# Refining a minibinder against a MarR-type helix-turn-helix protein

The target is an HTH marR-type domain-containing protein from Thermoproteota, or possibly one domain of it.

Target sequence: MPAPGQRTKELKTFSAKVVTPEHIKRDPRKMKLLHIIAHVKAISEKGLTHLLYLLKTEKGIDLGYNFVVIGNKPMSKQVLDELMMLLYAGLIEHNPRNKKLQLTSQGAEFLEQNRLPDDEIRDILSAVDELKPKIEPIEMEVELAAGGRRGRRF

Starting binder, 84 residues: MSPEEVERERQRLKRIVNEAKAFVEEAYRRGLLTDKQYDELMNELDALMLYLNDDDFDEEALRSAQKALRKVLKKIMEDVRANQ

This is the structural model for those sequences.
């Protein structure tokens, strides 16, 4: 049995099977994350984590994720858990060729039907555009690793 | 350090992180940590495990992980002592 089975831990384990689009549309943090992924079109897990870290630390936009910096890399299990929930719900996917996150067709339709009001998301997406150049080196490294220097794919 | 030594140390650090998580869970069950302290310590230990599982783990990453582990272990003991 898990230790003190606090409601949060039990619900987290249990909710992995109960996470539905209905729950997601009522969660502003998950909806903001979907908007960000749709806006950048494709982004690695590392790049997204770093982007969210910079939103908080450089733009003062705190979506509620906590980060721990180790070896100059921001780490957040909360971000990865959120992404897992979106993946499980079928709203995002990893592109099989480059492993980057993108919305599924279902996710794009879901976002279009449940968009946050413009005044809640516009400043976030504007800040994302300003920060995007800072994450591009991370995205390039991910692309190199996925393609392999030997060209193993082809 | 050889890549084999780095890998052995990476695995050793993972075992220590898991032991630290078990200790934090038990301390929390005994009322020795507040909800906030528990959440913060677990976030740090989970982040360290993610770092230790990184594909690009090398000797520099190992040194950073060792430093981070020492820091969180110290924080665990300080937080537990503060609530005794």
């Amino acid at each position: 049995m898990p230790a003190p089975g606090q409601r949060t831990k039990e619900l987290k384990t249990f909710s992995a099977k109960v996470v539905t689009p209905e729950h997601i549309k009522r969660d502003p943090r998950k909806m903001k994350l979907l908007h960000i992924i749709a806006h950048v079109k494709a982004i690695s897990e590392k790049g997204l984590t770093h982007l969210l870290y910079l939103l908080k630390t450089e733009k003062g936009i705190d979506l509620g994720y906590n980060f721990v910096v180790i070896g100059n890399k921001p780490m957040s299990k909360q971000v990865l858990d959120e992404l897992m929930m979106l993946l499980y719900a079928g709203l995002i996917e990893h592109n099989p060729r480059n492993k980057k996150l993108q919305l599924t067709s279902q996710g794009a339709e879901f976002l279009e039907q449940n968009r946050l009001p413009d005044d809640e998301i516009r400043d976030i997406l504007s800040a994302v555009d300003e920060l995007k150049p800072k994450i591009e080196p991370i995205e390039m490294e991910v692309e190199l690793a996925a393609g392999g220097r030997r060209g193993r794919r082809f | 350090m050889s890549p084999e030594e780095v890998e052995r140390e990476r695995q050793r650090l993972k075992r220590i992180v898991n032991e630290a998580k078990a200790f934090v869970e038990e301390a929390y069950r005994r009322g020795l940590l507040t909800d906030k302290q528990y959440d913060e310590l677990m976030n740090e230990l989970d982040a360290l495990m993610l770092y230790l599982n990184d594909d690009d783990f090398d000797e520099e990453a190992l040194r950073s992980a060792q430093k981070a582990l020492r820091k969180v272990l110290k924080k665990i003991m300080e937080d537990v002592r503060a609530n005794q």

The site includes the target's strand residues Val68, Ile70, Lys73 and Met75, its loop residue Gly71, and its helical residues Lys46, Lys77 and Leu80. The binder lays helix 2 across this mixture of nonpolar and positively charged side chains, with further contacts from the following loop and helix 3.

All structures and binding outcomes here are computed predictions, not laboratory measurements. Each candidate makes three replacements in the template, the best design so far, and is compared with it.

## Candidate 1

The binder's Tyr28 goes to Asn, Tyr38 to Asp and Tyr51 to Arg. Tyr51 covers target Ile70, Gly71 and Met75, Tyr28 grazes target Pro4, and Tyr38 has no lasting contact.

Predicted affinity stands far below the template's. No reliable pose emerges. Trading a ring for a charge over nonpolar surface is a plausible cause, though the other replacements may contribute.

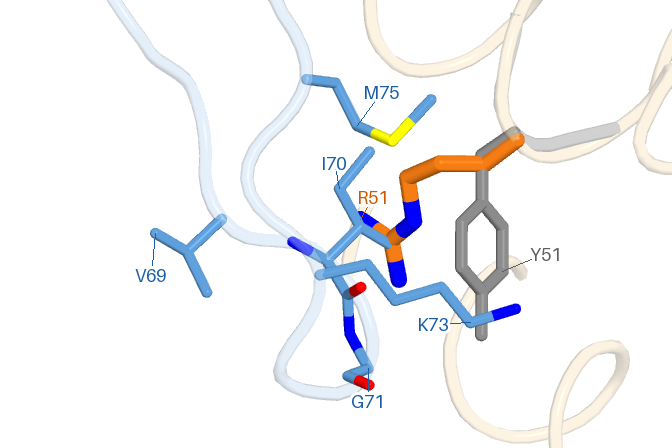
Tyr51 to Arg, overlaid on the template's pose, with the old side chain gray, the new one orange, and target residues including Ile70 and Met75 blue. In every panel, a dashed line is a polar contact in that particular model; some don't hold up in repeat predictions, and the text doesn't count them.

## Candidate 2

The replacements are Glu25 to Arg, Arg29 to Ser and Leu50 to Phe. The first two original residues brush target Lys9 and Pro4, while Leu50 rests against target Lys77 and Leu80.

The binder ends up binding far worse in the prediction and cannot be placed with confidence. A rigid ring may fit poorly where leucine sits.

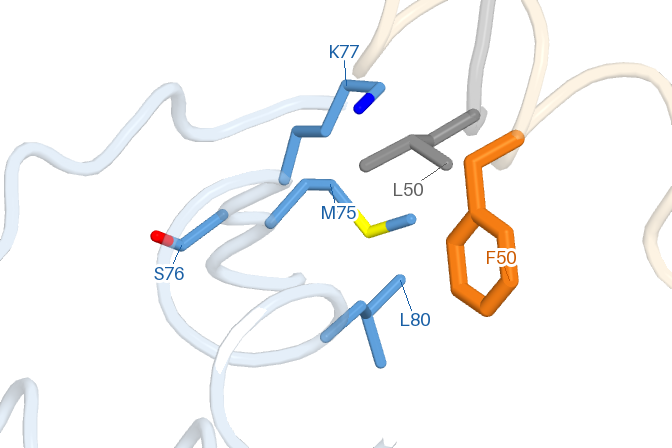
Leu50 to Phe, beside target Met75, Lys77 and Leu80.

## Candidate 3

Glu25 to Tyr and Arg29 to Tyr, at the interface's edge, accompany Ala47 to Arg. Ala47, in helix 2, meets target Val68 and Met75.

These replacements appear to impair modelled binding severely, leaving the pose uncertain. A long, charged arginine probably cannot occupy a methyl group's nonpolar niche.

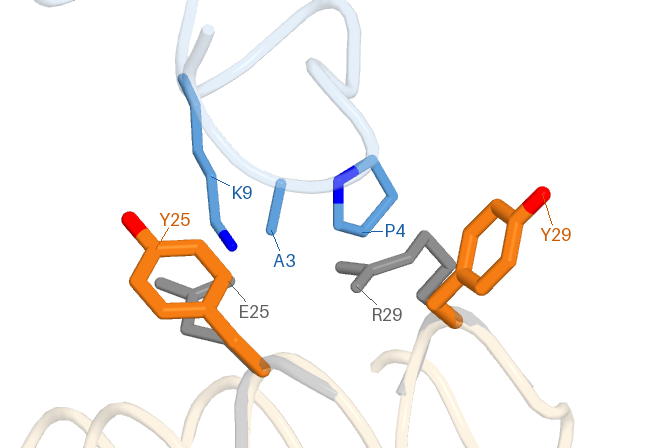
Glu25 to Tyr and Arg29 to Tyr, overlaid on the template's pose near target Pro4 and Lys9.

## Candidate 4

Helix 2 takes Glu44 to Leu, Asp46 to Gln and Ala47 to Tyr. Glu44 skims target Val68, Asp46 leans on target Lys77, and Ala47 meets target Val68 and Met75.

This form is predicted to grip the target far less tightly. Tyr47 keeps alanine's partners, reaches target Ser76 and hydrogen-bonds to the backbone of target Lys77. However, binder Leu50 loses target Lys77, and binder Ala68 loses target Ile70. The bulky ring may gain its contacts at their expense.

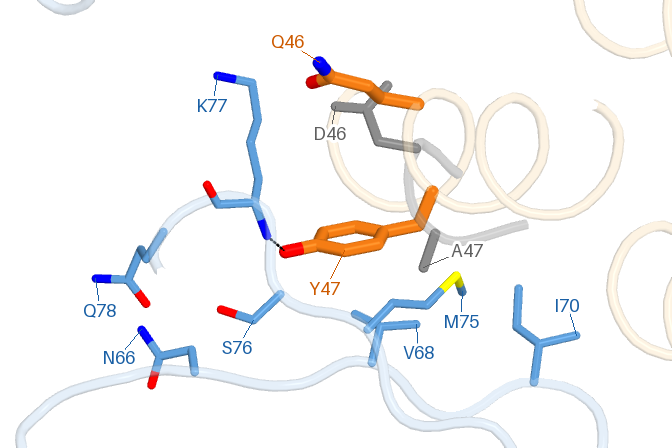
Ala47 to Tyr and Asp46 to Gln, with target Val68, Met75, Ser76 and Lys77.

## Candidate 5

Glu25 to Asp and Tyr28 to His alter marginal contacts in helix 1. Leu50 to Tyr replaces the partner of target Lys77 and Leu80.

The variant is expected to bind far less avidly than the template. Tyr50 touches target Met75 and Leu80 but leaves Lys77, again suggesting that a ring sits awkwardly here. A new salt bridge from binder Asp56 to target Arg149 does not compensate.

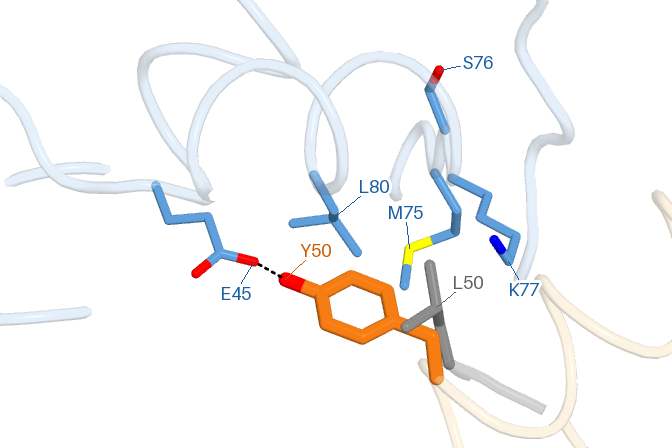
Leu50 to Tyr, among target Met75, Lys77 and Leu80.

## Candidate 6

This candidate combines Asp46 to Asn, Ala47 to Ile and Tyr51 to Arg. The original residues together touch target Val68, Ile70, Gly71, Met75 and Lys77.

Its computed binding greatly underperforms the template's, and no dependable pose is found. Crowding at position 47 or losing the ring at 51 could be responsible.

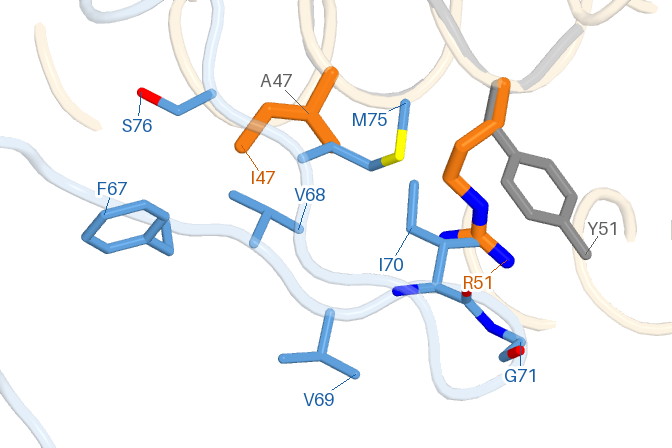
Tyr51 to Arg and Ala47 to Ile, overlaid on the template's pose by target Val68, Ile70 and Met75.

## Candidate 7

Here Asn43 goes to Trp, Glu44 to Trp and Ala47 to Leu. All three face target Val68, though only Ala47 touches it firmly.

Predicted affinity falls far below the template's. The complex is unresolved, perhaps because three larger side chains hold helix 2 away from the target's strands.

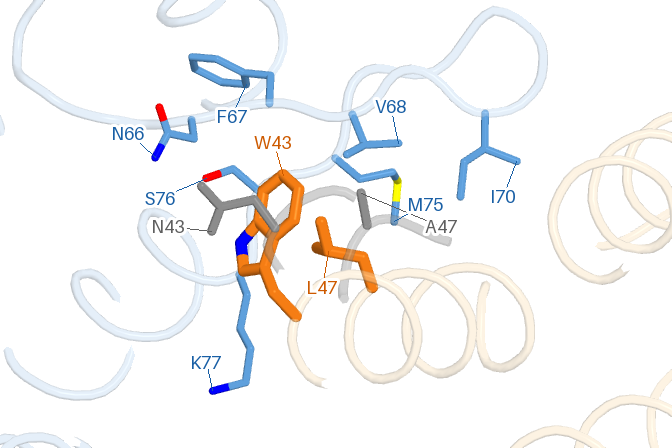
Ala47 to Leu and Asn43 to Trp, near target Asn66, Val68 and Met75.

## Candidate 8

The peripheral replacements Glu25 to Asn and Glu44 to Leu join Asp54 to Glu. Asp54, in the binder's loop, forms salt bridges with target Lys46 and Lys73.

The binder ends up with about the same predicted binding, so the template stays. Leu44 settles on target Val68 and Glu54 keeps target Lys73, but both loop bridges to target Lys46 disappear. Gains and losses may cancel, or those bridges may be worth little.

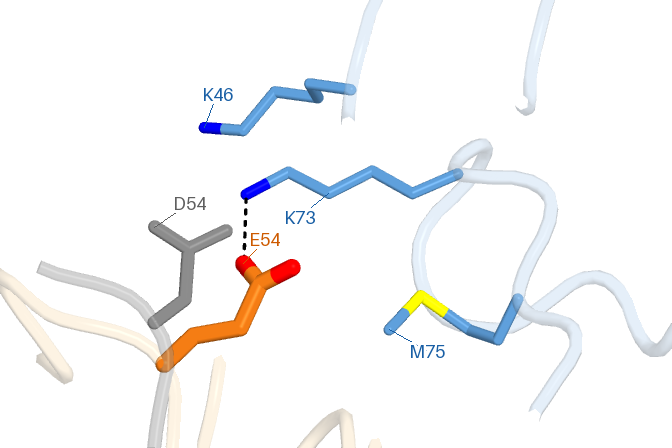
Asp54 to Glu, with target Lys46, Lys73 and Met75.

## Candidate 9

The replacements are Glu44 to Asn, Asp54 to Leu and Ala61 to Ser. Glu44 skims target Val68, Asp54 pairs with the two target lysines, and Ala61 in helix 3 has no stable contact.

The set appears to improve predicted binding, and this candidate becomes the template. In a shifted pose, Asn44 rests on target Val68, while Leu54 only grazes target Lys73 and Met75. Binder Leu50 gains target Ser76, and binder Asp56 takes over the bridge to Lys73, although it nears the like-charged target Glu141. The benefit may come from this reseating more than from leucine's own contacts.

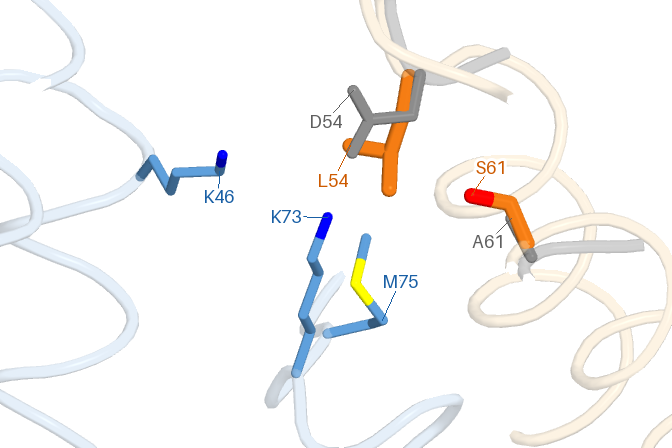
Asp54 to Leu and Ala61 to Ser, with target Lys46, Lys73 and Met75.

## Candidate 10

The new template receives Asn43 to Asp, Tyr51 to Glu and Ala68 to Trp. Asn43 brushes target Asn66 and Val68, while Tyr51 and Ala68 share target Ile70.

This form is modelled to grip far less tightly. The pose moves, Asp43 hydrogen-bonds to target Asn66, and Trp68 covers target Val68 and Ile70. Glu51 loses target Gly71 and bridges to target Lys73, which binder Asp56 releases. Swapping bridge partners probably cannot repay the loss of tyrosine's ring.

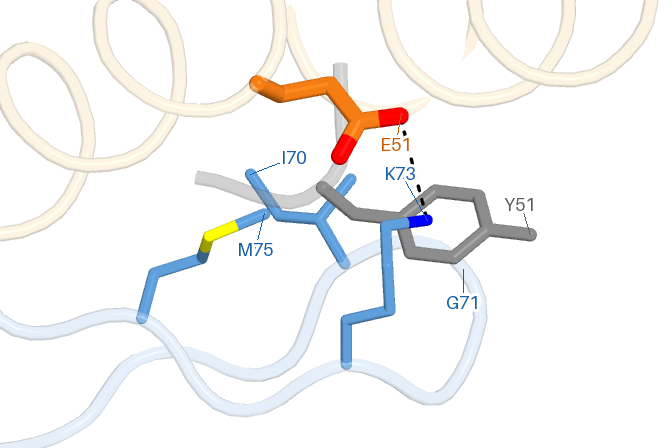
Tyr51 to Glu, beside target Ile70, Gly71, Lys73 and Met75.

## Candidate 11

Leu48 goes to Phe, Tyr51 to Arg and Leu54 to Trp. Leu48 and Tyr51 press on target Ile70, and Leu54 lightly meets target Lys73 and Met75.

The variant is predicted to bind much less avidly than the template. Phe48 adds target Val68, and Arg51 and Trp54 both lie against target Lys73 and Met75. Yet the binder shifts, losing contacts including its Asp56 bridge to Lys73. Larger side chains may be disturbing the overall fit.

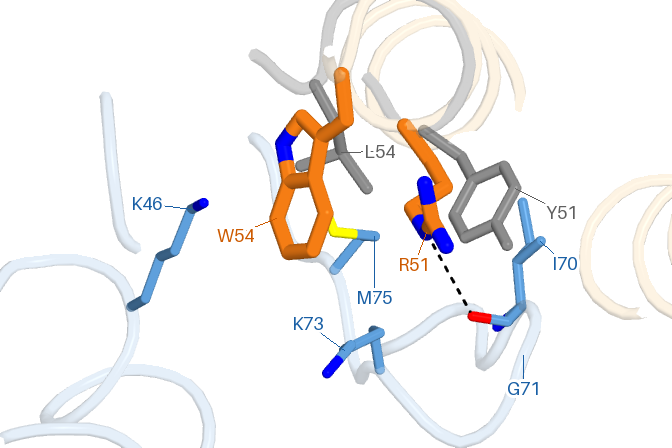
Tyr51 to Arg and Leu54 to Trp, with target Lys46, Ile70, Lys73 and Met75.

## Candidate 12

This candidate carries Lys21 to Ile, Tyr38 to Phe and Ala68 to Phe. Only Ala68, in helix 3, has a steady partner, target Ile70.

Its computed binding outperforms the template's, and all three replacements carry forward. Phe68 spans target Val68 and Ile70, while binder Asn44 leaves Val68. Binder Tyr51 gains target Lys73, and binder Asp55 bridges to target Arg149. Better nonpolar coverage is a likely reason, though the other two replacements could help through the binder's fold.

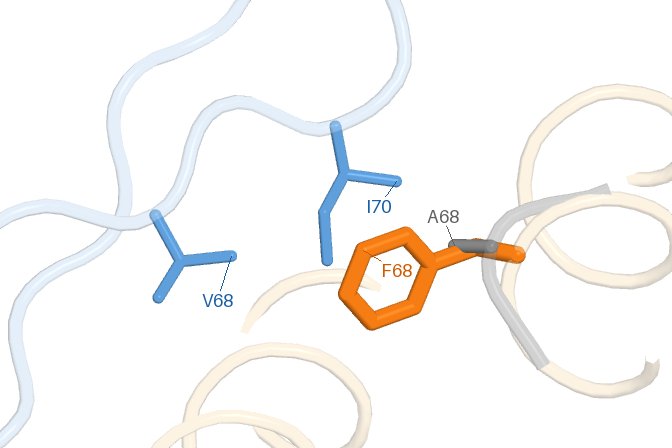
Ala68 to Phe, with target Val68 and Ile70.

## Candidate 13

The replacements are Leu50 to Trp, Tyr51 to His and Leu54 to Tyr. Leu50 now touches target Ser76, Lys77 and Leu80, while Tyr51 and Leu54 share target Met75.

Modelled affinity stands far below the template's. Trp50 and Tyr54 both reach target Met75, but His51 retains only target Ile70, and the loop's bridges to target Lys46 and Arg149 break. Histidine may be too small and polar to stand in for tyrosine.

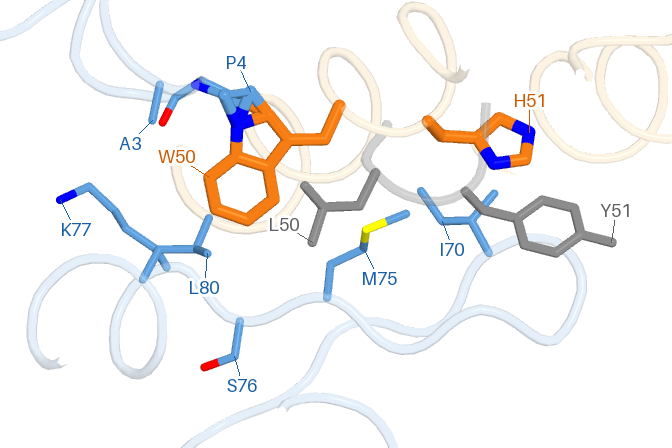
Leu50 to Trp and Tyr51 to His, near target Ile70, Met75, Lys77 and Leu80.

## Candidate 14

Leu50 goes to Ile, Leu54 to Gly and Phe68 to Tyr. Their respective target partners include Ser76, Met75 and Ile70.

The binder ends up with far worse predicted binding. Ile50 trades target Ser76 for Met75, Gly54 loses contact, and Tyr68 keeps phenylalanine's partners. The bridges to target Lys46 and Arg149 vanish, possibly because glycine loosens the loop.

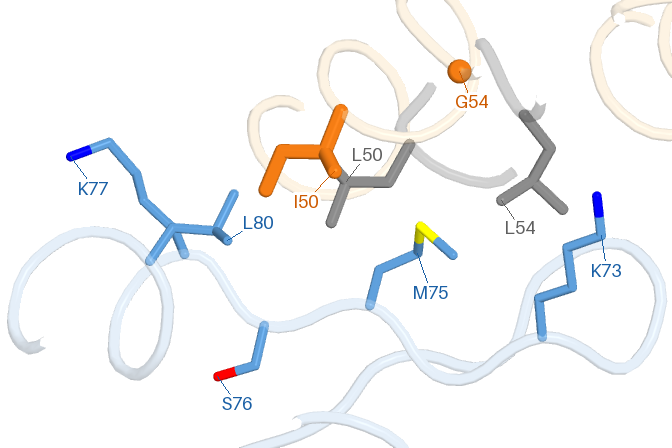
Leu50 to Ile and Leu54 to Gly, with target Met75, Ser76 and Leu80.

## Candidate 15

Ala47 to Glu comes with Ser64 to Thr and Phe68 to Gln. Ala47 and Phe68 both contact target Val68, and Ser64 skims target Ile70 and Gly71.

The combination appears to impair predicted binding greatly, and no trustworthy pose remains. Burying polar groups against the target's nonpolar strand is probably costly.

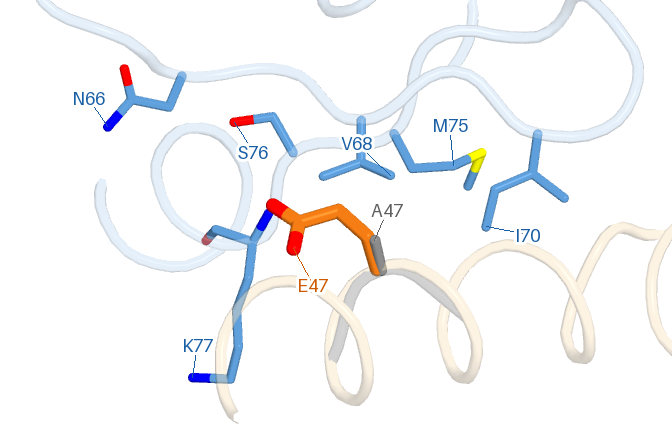
Ala47 to Glu, overlaid on the template's pose near target Val68, Ile70 and Met75.

## Candidate 16

Helix 2 takes Asp46 to Glu, Ala47 to Gly and Leu50 to Ala. Asp46 and Leu50 share target Lys77, and Ala47 meets target Val68.

This form is expected to grip less tightly. Glu46 keeps target Lys77, but Gly47 and Ala50 make only glancing contacts, and the bridge to target Arg149 is lost. The smaller residues likely leave gaps.

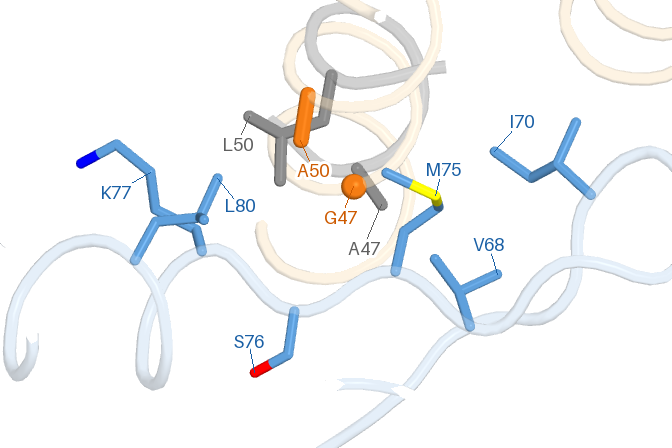
Leu50 to Ala and Ala47 to Gly, with target Val68, Met75 and Leu80.

## Candidate 17

Ala47 goes to Gly, Leu50 to Val and Leu54 back to Asp. Their respective target partners include Val68, Leu80 and Met75.

The variant is predicted to bind less avidly than the template. Asp54 regains its bridges to target Lys46 and Lys73, and Val50 reaches target Met75. However, Gly47 makes little contact, and binder Tyr51 loses target Gly71 and Lys73. Restored charge pairs seem unable to offset thinner packing.

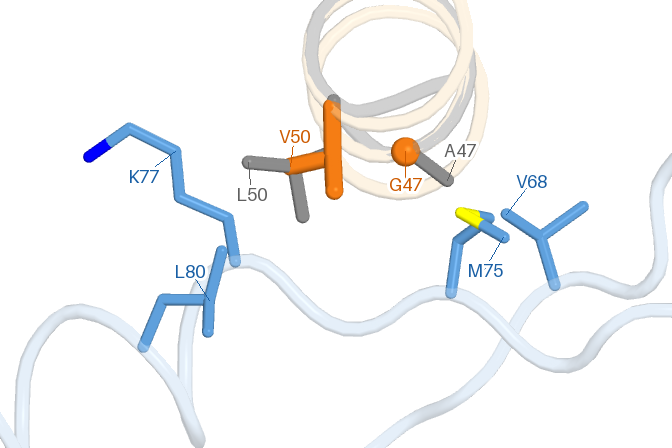
Leu50 to Val and Ala47 to Gly, with the template overlaid on the new pose by target Val68, Met75 and Leu80.

## Candidate 18

The replacements are Leu48 to Asn, Tyr51 to Gln and Leu54 to Gln. The original residues jointly cover target Ile70 and Met75.

Computed binding underperforms the template's by a wide margin. The pose shifts, and although Gln51 keeps both of those partners, Asn48 and Gln54 scarcely reach the target. Bridges to target Lys73 and Arg149 also go. Polar amides are probably poor cover for this surface.

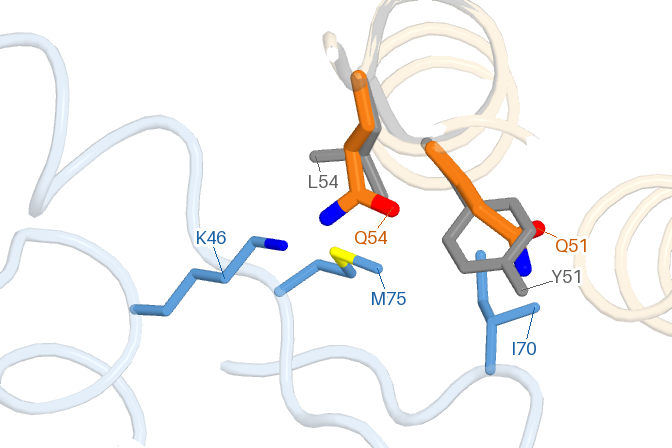
Tyr51 to Gln and Leu54 to Gln, with the template overlaid on the new pose by target Lys46, Ile70 and Met75.

## What the target wants

The best design is candidate 12, predicted to bind far better than the start, with a confidently modelled interface. It combines Lys21 to Ile, Tyr38 to Phe, Glu44 to Asn, Asp54 to Leu, Ala61 to Ser and Ala68 to Phe.

Final sequence: MSPEEVERERQRLKRIVNEAIAFVEEAYRRGLLTDKQFDELMNNLDALMLYLNLDDFDEESLRSAQKFLRKVLKKIMEDVRANQ

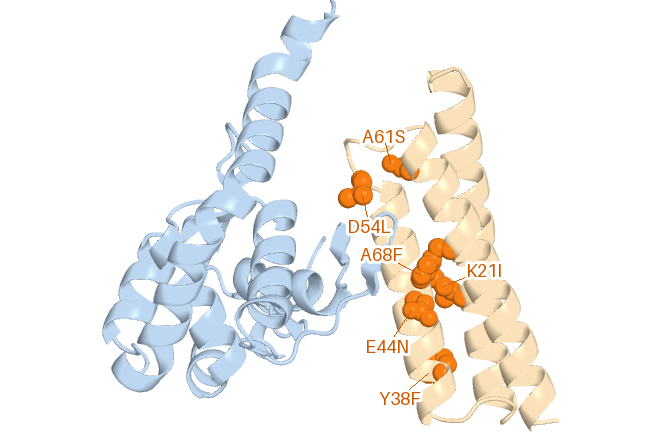
The final complex, with the target pale blue, the binder pale orange and the replaced side chains as orange spheres.

No replacement is tested alone, so individual preferences are inferences. The predictions favor nonpolar cover for target Val68, Ile70 and Met75, supplied by the binder's small Ala47, aliphatic Leu48 and Leu54, and aromatic Tyr51 and Phe68. They also favor keeping binder Asp46 and Leu50 against target Lys77, with binder Asp55 paired to target Arg149 and Asp56 to target Lys46 and Lys73.

The predictions disfavor enlarging or removing the methyl group of Ala47, reshaping Leu50, replacing Tyr51, or making the nonpolar face polar. Extra bulk or a new salt bridge is not expected to help when it displaces this central packing.